The target is a flavin-nucleotide-binding protein from Eggerthellaceae, or possibly one domain of it. The site combines a largely hydrophobic helix face and its following loop with neighbouring strands and a more polar rim.

Target sequence: MAKMPKECQELVNNAYAAAFATCTGDVPNVVPVSMKQAWDDETVMVSDQYLCKSLANLRVNPHVALSVWDEEGGFQVKGTVTYEDEGPRYEQVAAQVQAILSSMGYDYTSKGVCFIHVEEVYSVTPGETAGKRLS

The starting design is an 88-residue helical minibinder: SRKERRKRRMRELAREIEALLKELVKSEDVARDERLIARIKELIAEFEELNRQGGDGDGDEELERLKFRLIAGMWRYLVLKQKKEAER

The predicted pose of the binder on its target:
């Protein structure tokens, strides 16, 4: 169980994209994700239309990493995913995603939403703190 | 052509909306936020109407990239607005 520092939460919310890593066995998969949110200080939400390979991995291995950065530095979050396709927080996210995509003319139907339970947070800011565990 | 003029206008709108979303993310002034939001809503409404007139899409890669950038920007704004409201 780990809490994200406030700066990590802010960067999750503010960065244009994050790198989202999943795997099955020894084979990694990494994709950019934009629809993301620090849900609370121990949870990161990820919803993206193009997570097909990531979702296949998540069915057999819930362990993930998310890296987020800007020109000042970055964080790596490690944890486990709960994938939700029903219930109140899923419905809230799906409605918000649908509203935005519909305004751009896309016919959206949500398959589900990833909620990452944060277990470890690392600095990936260049310098002496690179790779240090923060929580 | 009419199709090309519609697409050109849509690209112009997308770029303007993106610029305003970037300003909104940086803004710390409630009155400025309200003006930016009102302007963004007007531009989105015009974009939606033009998109509806053209159907599902026309293979314009630049426009599709701009749409995805707008989606990411609108998502970021939504998250930041919710955070600001939760902190009150």
């Amino acid at each position: 169980m780990a809490k994200m520092p406030k700066e990590c939460q802010e960067l999750v919310n503010n960065a244009y994209a994050a790198a989202f890593a999943t795997c099955t066995g020894d084979v990694p998969n990494v994709v950019p994700v934009s629809m993301k949110q620090a849900w609370d200080d121990e949870t990161v939400m990820v919803s993206d239309q193009y997570l097909c390979k990531s979702l296949a991995n998540l069915r057999v291995n819930p362990h993930v990493a998310l890296s987020v950065w800007d020109e000042e530095g970055g964080f790596q979050v490690k944890g486990t995913v709960t994938y939700e396709d029903e219930g109140p927080r899923y419905e809230q996210v799906a409605a918000q995603v649908q509203a935005i995509l519909s305004s751009m003319g896309y016919d959206y139907t949500s398959k589900g939403v990833c909620f990452i339970h944060v277990e470890e947070v690392y600095s990936v800011t260049p310098g002496e703190t690179a790779g240090k565990r923060l929580s | 052509s009419r199709k090309e003029r519609r697409k050109r206008r849509m690209r112009e709108l997308a770029r303007e909306i993106e610029a305003l979303l970037k300003e909104l993310v940086k803004s710390e002034d409630v009155a400025r936020d309200e003006r930016l939001i009102a302007r963004i809503k007007e531009l989105i409404a015009e974009f939606e109407e033009l998109n509806r007139q053209g159907g599902d899409g026309d293979g314009d890669e630049e426009l599709e990239r701009l749409k995805f950038r707008l989606i990411a920007g609108m998502w970021r704004y939504l998250v930041l607005k919710q955070k600001k409201e939760a902190e009150r």

Nothing here is measured in the lab: the structures are predicted, and every effect is judged from the computed interface.

At the start, the binder's third helix does most of the work. Its Leu70, Ile71 and Met74 cover a patch formed by target Ile100, Leu101, Met104 and Tyr106. Binder Trp75 lies between the target's helix and its strand residue Met45, and hydrogen-bonds to the backbone of target Lys36. Each candidate is made from, and compared with, the best design so far, which I call the template.

The first candidate combines Leu78→Met and Lys83→Phe in the third helix. The leucine rests on target Gln96, and the lysine grazes target Glu10 and Asn13. The pair is predicted to bind worse and is dropped. No reliable pose emerges, so contacts cannot explain the result, although phenylalanine seems an awkward partner for a polar rim.

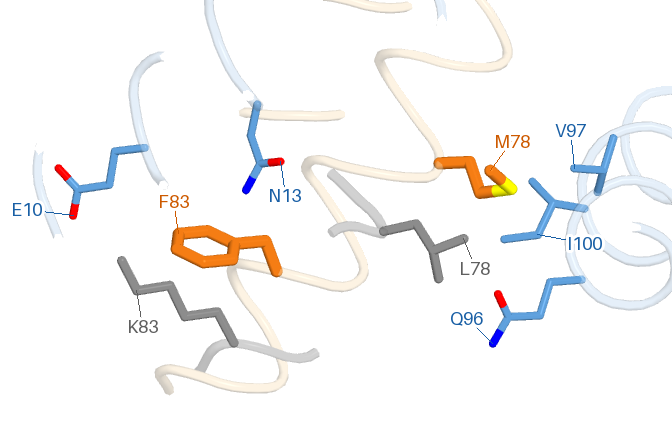
Leu78→Met and Lys83→Phe near target Glu10, Asn13 and Gln96, with old side chains gray, new ones orange and target residues blue. Each close-up shows one of several predicted models, with close polar atoms joined by dashes; the discussion ignores those that don't recur across predictions.

Glu48→Gln removes a charge in the second helix, where the glutamate just reaches target Ser103. This candidate scores far above the starting design and becomes the template. The glutamine lies against target Tyr106. A neutral amide is probably cheaper to bury there than a carboxylate, and it would avoid repulsion from nearby target Asp107.

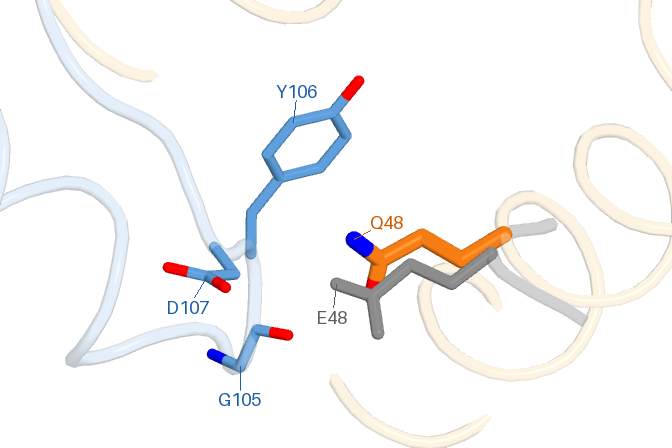
Glu48→Gln beside target Gly105, Tyr106 and Asp107, with the old binder laid onto the new pose.

Met74→Pro replaces a third-helix residue that now contacts target Leu101, Met104 and Tyr106. The mutation is predicted to be severely damaging. Proline keeps only the tyrosine contact, and new contacts from binder Leu70 and Trp75 do not compensate. It probably both uncovers the hydrophobic patch and distorts the helix.

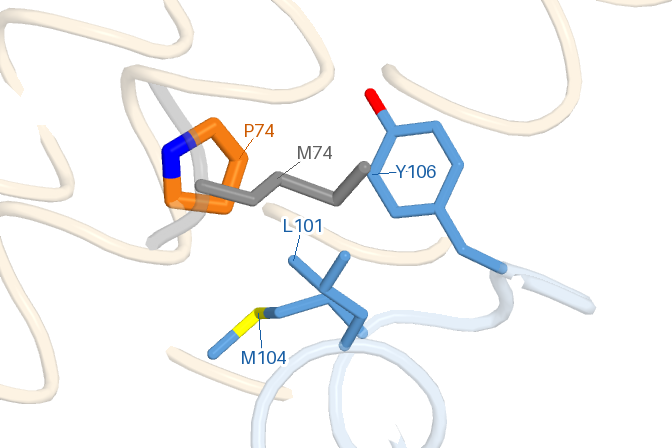
Met74→Pro with target Leu101, Met104 and Tyr106.

Phe68→Gln and Ala72→Ile come together in the third helix, where the phenylalanine leans on target Tyr50 and the alanine brushes target Ser34 and Met35. The pair is predicted to be tolerated, with no real gain, so the template stays. Gln68 still meets target Tyr50, Ile72 settles on target Ser34, and binder Trp75 hydrogen-bonds to that serine's backbone. Both mutations may be neutral, or their effects may cancel.

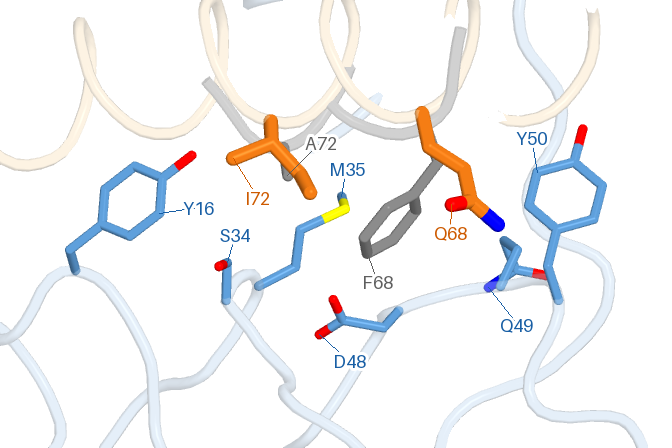
Phe68→Gln and Ala72→Ile with target Ser34, Met35 and Tyr50.

Trp75→Met changes the third-helix residue lodged among target Met35, Met45, Gln96, Val97 and Ile100. It is predicted to bind worse, though with some doubt, and is not kept. Methionine picks up target Leu101 but loses Met45 and Gln96. A slim, flexible chain presumably cannot span this surface as the broad indole does.

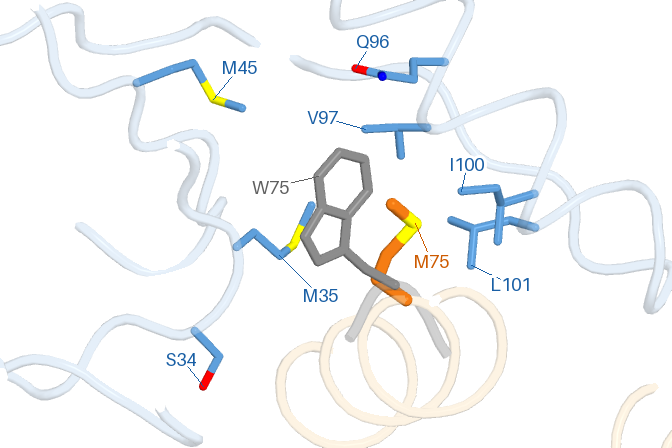
Trp75→Met among target Met35, Met45, Gln96, Val97, Ile100 and Leu101.

Early in the third helix, Glu64→Pro replaces a side chain in light contact with target Tyr50. The candidate scores below the template. Proline makes no lasting contact with the target, so the cost may lie in lost reach or in a constrained backbone.

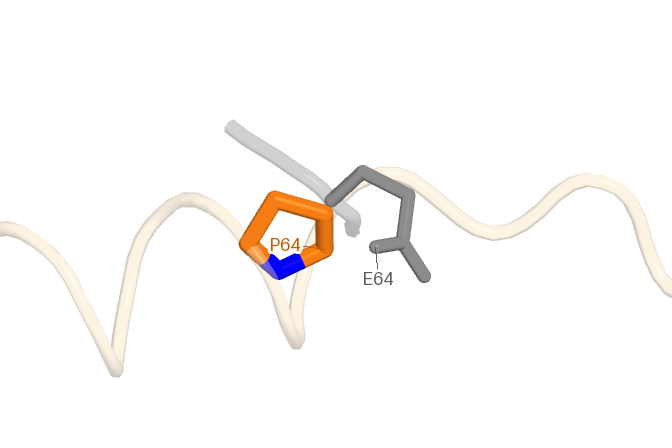
Glu64→Pro, with the old binder laid onto the new pose and no target residue close enough to draw.

One turn along, Lys67→Met alters a residue that only skims target Tyr106. This design is predicted to bind far worse. Methionine actually sits more fully against the tyrosine, so packing does not explain the drop. The lysine's charge or its ability to donate hydrogen bonds may be what counts.

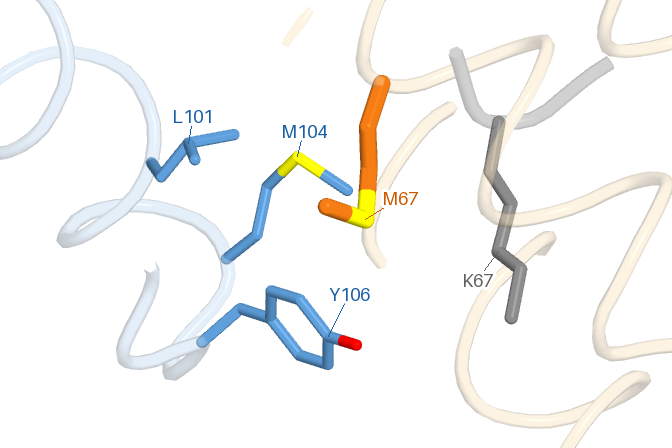
Lys67→Met near target Leu101, Met104 and Tyr106, with the old binder laid onto the new pose.

Arg76→Met swaps out a third-helix arginine that lies on target Tyr16. It scores about level with the template and is not carried forward. Methionine keeps that contact and adds target Asn14 and Ala15. This suggests that a long side chain against the ring serves here, whether charged or not.

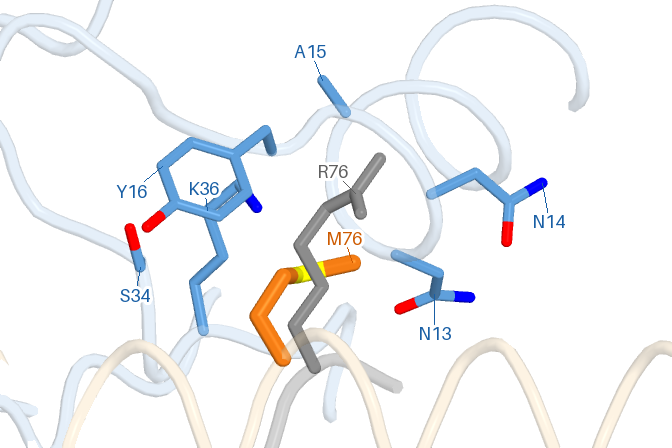
Arg76→Met with target Asn14, Ala15 and Tyr16.

Phe68→Leu and Ile71→Leu put two leucines on the third helix. In the template, the phenylalanine meets target Tyr50, and the isoleucine nestles among target Met35, Leu101, Tyr106 and Tyr108. Together the mutations are predicted to be damaging. Leu68 holds on to target Tyr50, while Leu71 loses target Tyr106. That loss may matter, but this candidate alone cannot separate the two mutations.

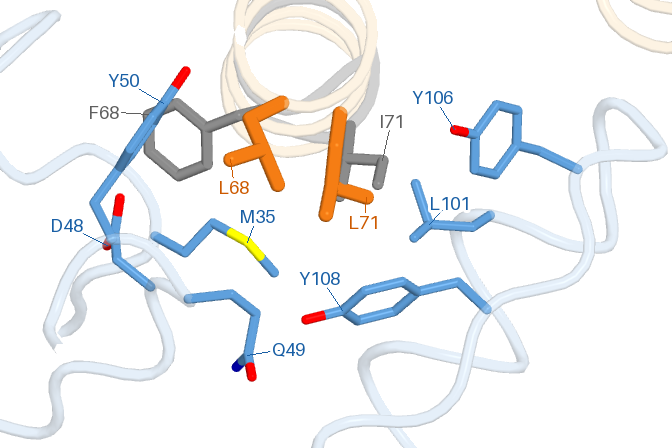
Phe68→Leu and Ile71→Leu with target Met35, Tyr50, Leu101, Tyr106 and Tyr108.

Leu70→Ile moves the branch point of a third-helix side chain that lightly touches target Tyr106. The result is predicted to bind worse. Isoleucine makes firmer contact with the tyrosine, so the contacts offer no explanation. Its weaker preference for a helix is one possibility.

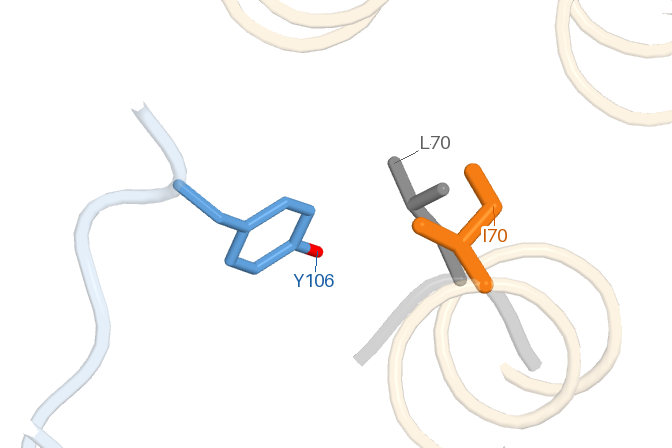
Leu70→Ile beside target Tyr106.

Glu18→Val, in the first helix, is paired with Trp75→Phe. The glutamate grazes target Tyr16, while the tryptophan bridges the target's helix and strands. This candidate scores far below the template. Val18 has no stable target contact, and Phe75 retains target Met35, Val97 and Ile100 but, like methionine before it, misses Met45 and Gln96. The smaller ring is a plausible cause, though the valine may contribute.

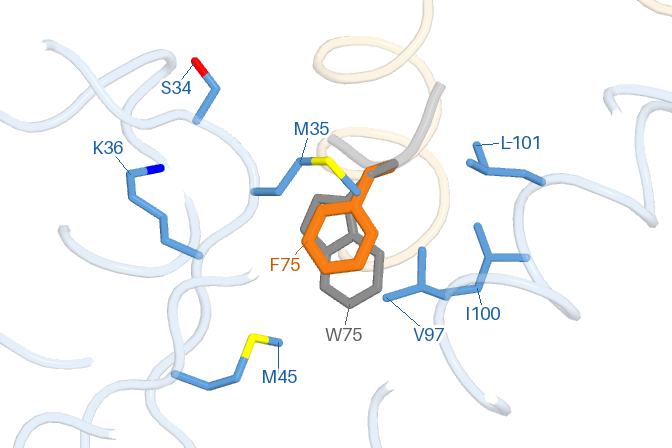
Trp75→Phe among target Met35, Met45, Val97 and Ile100.

Met74→Phe puts a ring where methionine covers target Leu101, Met104 and Tyr106. The mutation is predicted to be damaging. Phenylalanine contacts target Ile100 instead, and binder Arg76 comes off target Tyr16. Taken with the proline result, this suggests that the patch suits a long, flexible hydrophobic chain.

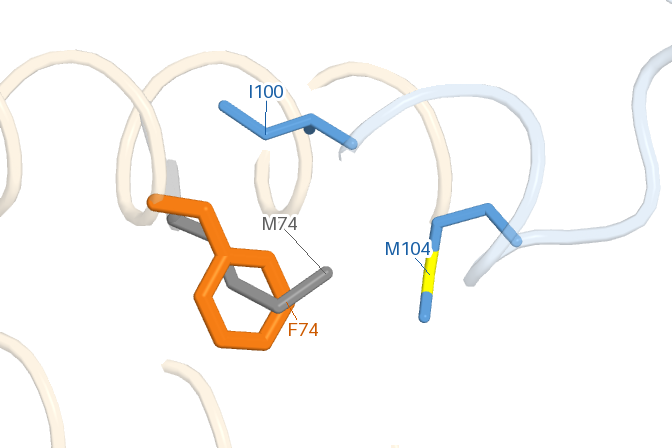
Met74→Phe with target Ile100 and Met104, the old binder laid onto the new pose.

Ile71→Leu now comes alone, at the position surrounded by target Met35, Leu101, Tyr106 and Tyr108. It scores below the template. Leucine again loses target Tyr106 while keeping the rest. Since the two side chains are the same size, isoleucine's shape is probably what fits.

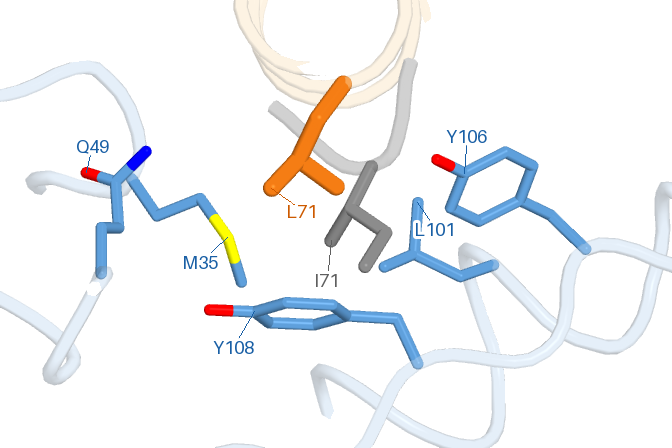
Ile71→Leu among target Met35, Leu101, Tyr106 and Tyr108.

Glu18→Asp and Leu80→Ser shorten two side chains: the glutamate that brushes target Tyr16, and a third-helix leucine resting on target Asn14. The candidate is predicted to bind worse. Neither new residue keeps a steady hold on the target. Binder Trp75 also loses target Ile100 as binder Tyr77 gains it, hinting at a shifted helix that cannot be assigned to either mutation.

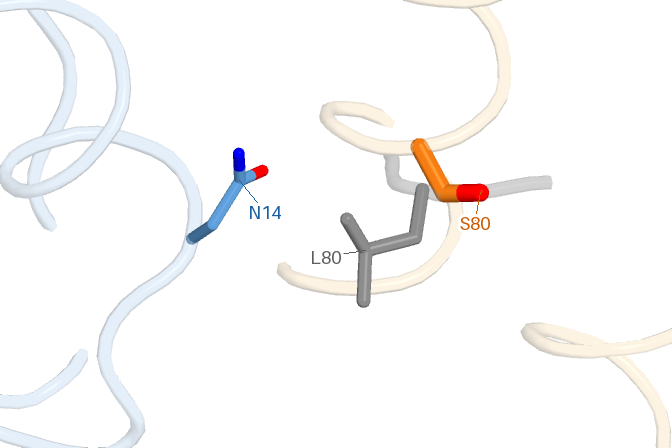
Leu80→Ser beside target Asn14.

Glu18→Asp is next combined with Glu64→Asp, trimming glutamates that lightly touch target Tyr16 and Tyr50, respectively. The combination is predicted to be strongly damaging. Asp18 keeps its faint contact, whereas Asp64, like proline there, loses touch with the target. Shorter reach and aspartate's poor helix propensity may both contribute, but such small contact changes hardly explain so large a drop.

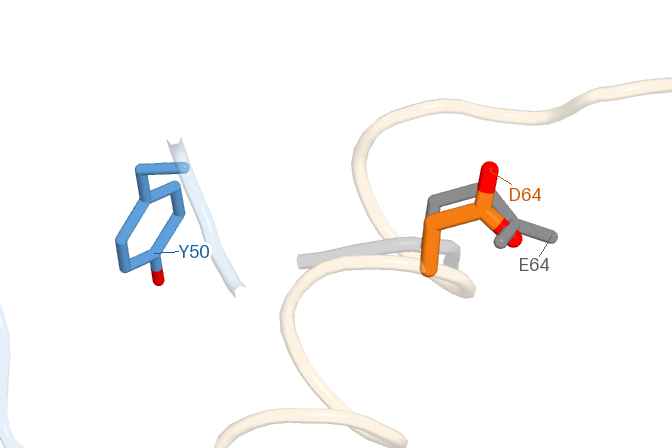
Glu64→Asp near target Tyr50.

Gln48→Met revisits the second-helix position that lies against target Tyr106. It scores far below the template. Methionine keeps the tyrosine and adds target Asp107, bringing a nonpolar group up to a charged residue. With glutamate and methionine both well behind glutamine, the position appears to want a side chain that is polar but neutral.

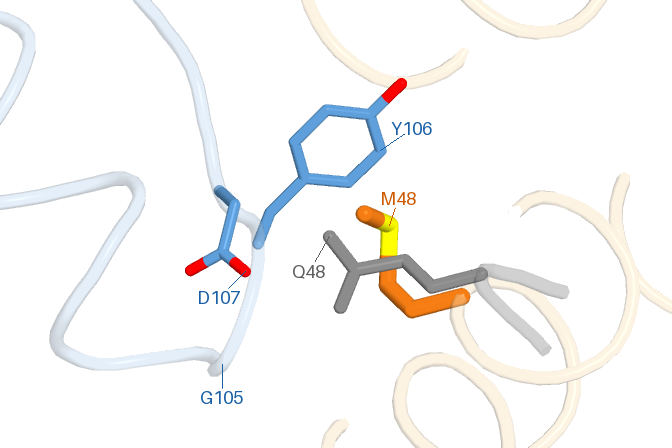
Gln48→Met with target Gly105, Tyr106 and Asp107.

Also in the second helix, Ile44→Gln replaces a residue sitting on target Met104. This candidate is predicted to bind worse. The glutamine only brushes target Ser103, and binder Ile71 loses target Tyr106. Binder Gln48 gains a hydrogen bond to the backbone of target Ser102, but that apparently does not repay the lost hydrophobic packing.

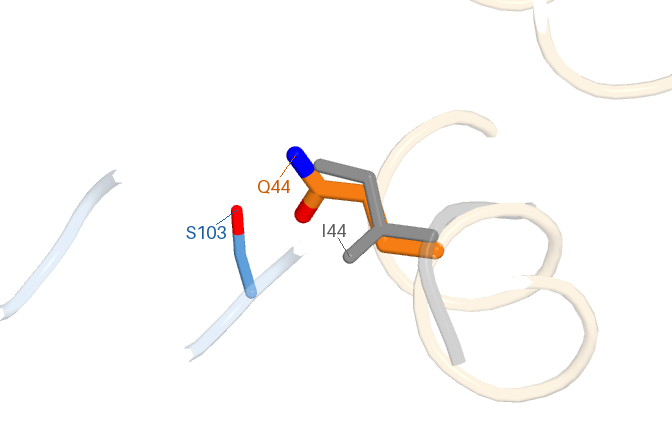
Ile44→Gln near target Ser103, with the old binder laid onto the new pose.

Val25→Ala, in the first helix, comes with Glu28→Lys in the following loop. Neither original residue has a consistent contact with the target. The pair is predicted to be highly advantageous and becomes the template. Ala25 tucks against target Asn14, Lys28 makes no lasting contact, and binder Lys67 gains a hydrogen bond to target Tyr106. The smaller alanine may allow a closer approach, and the charge reversal may suit an acidic target, but neither mutation is tested alone.

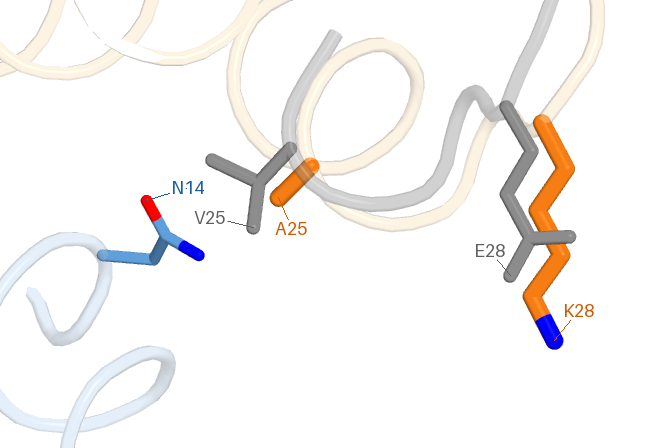
Val25→Ala and Glu28→Lys with target Asn14, the old binder laid onto the new pose.

The best design overall carries Val25→Ala, Glu28→Lys and Glu48→Gln. It is predicted to bind far better than the start, and its interface is modelled with confidence.

Final sequence: SRKERRKRRMRELAREIEALLKELAKSKDVARDERLIARIKELIAEFQELNRQGGDGDGDEELERLKFRLIAGMWRYLVLKQKKEAER

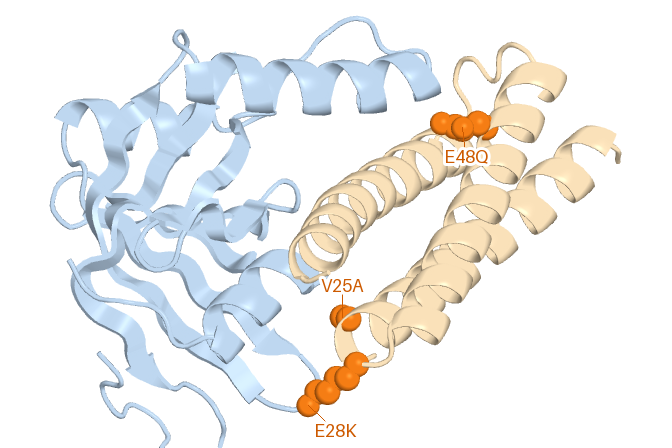
The final complex, with the target pale blue, the binder pale orange and the side chains that differ from the start as orange spheres.

The predictions favor a binder whose third helix presents a closely fitted hydrophobic face. Binder Ile71 and Met74 cover the patch around target Ile100 and Met104, with a β-branched chain preferred at the first position and a flexible one at the second. Binder Phe47 and Leu70 add to the cover on that methionine, and position 44 does better with isoleucine than glutamine. Binder Trp75 appears to need its full indole to reach target Met45 and hydrogen-bond to the backbone of target Lys36.

Around this core, the predictions favor polar side chains with enough reach. In the final model, binder Gln48 hydrogen-bonds to target Ser103, and binder Glu64 and Lys67 to target Tyr106. Binder Lys22 and Lys83 form salt bridges with target Glu71 and Glu10, respectively, though neither is probed alone. A small binder Ala25 against target Asn14 is favored in company with Lys28, while binder position 76 accepts either arginine or methionine.

The changes to avoid are proline in the third helix, reshaping the core side chains even conservatively, and methionine in place of the polar residues at binder positions 48 and 67. Those methionines make more contact with the target, yet both are predicted to bind far worse.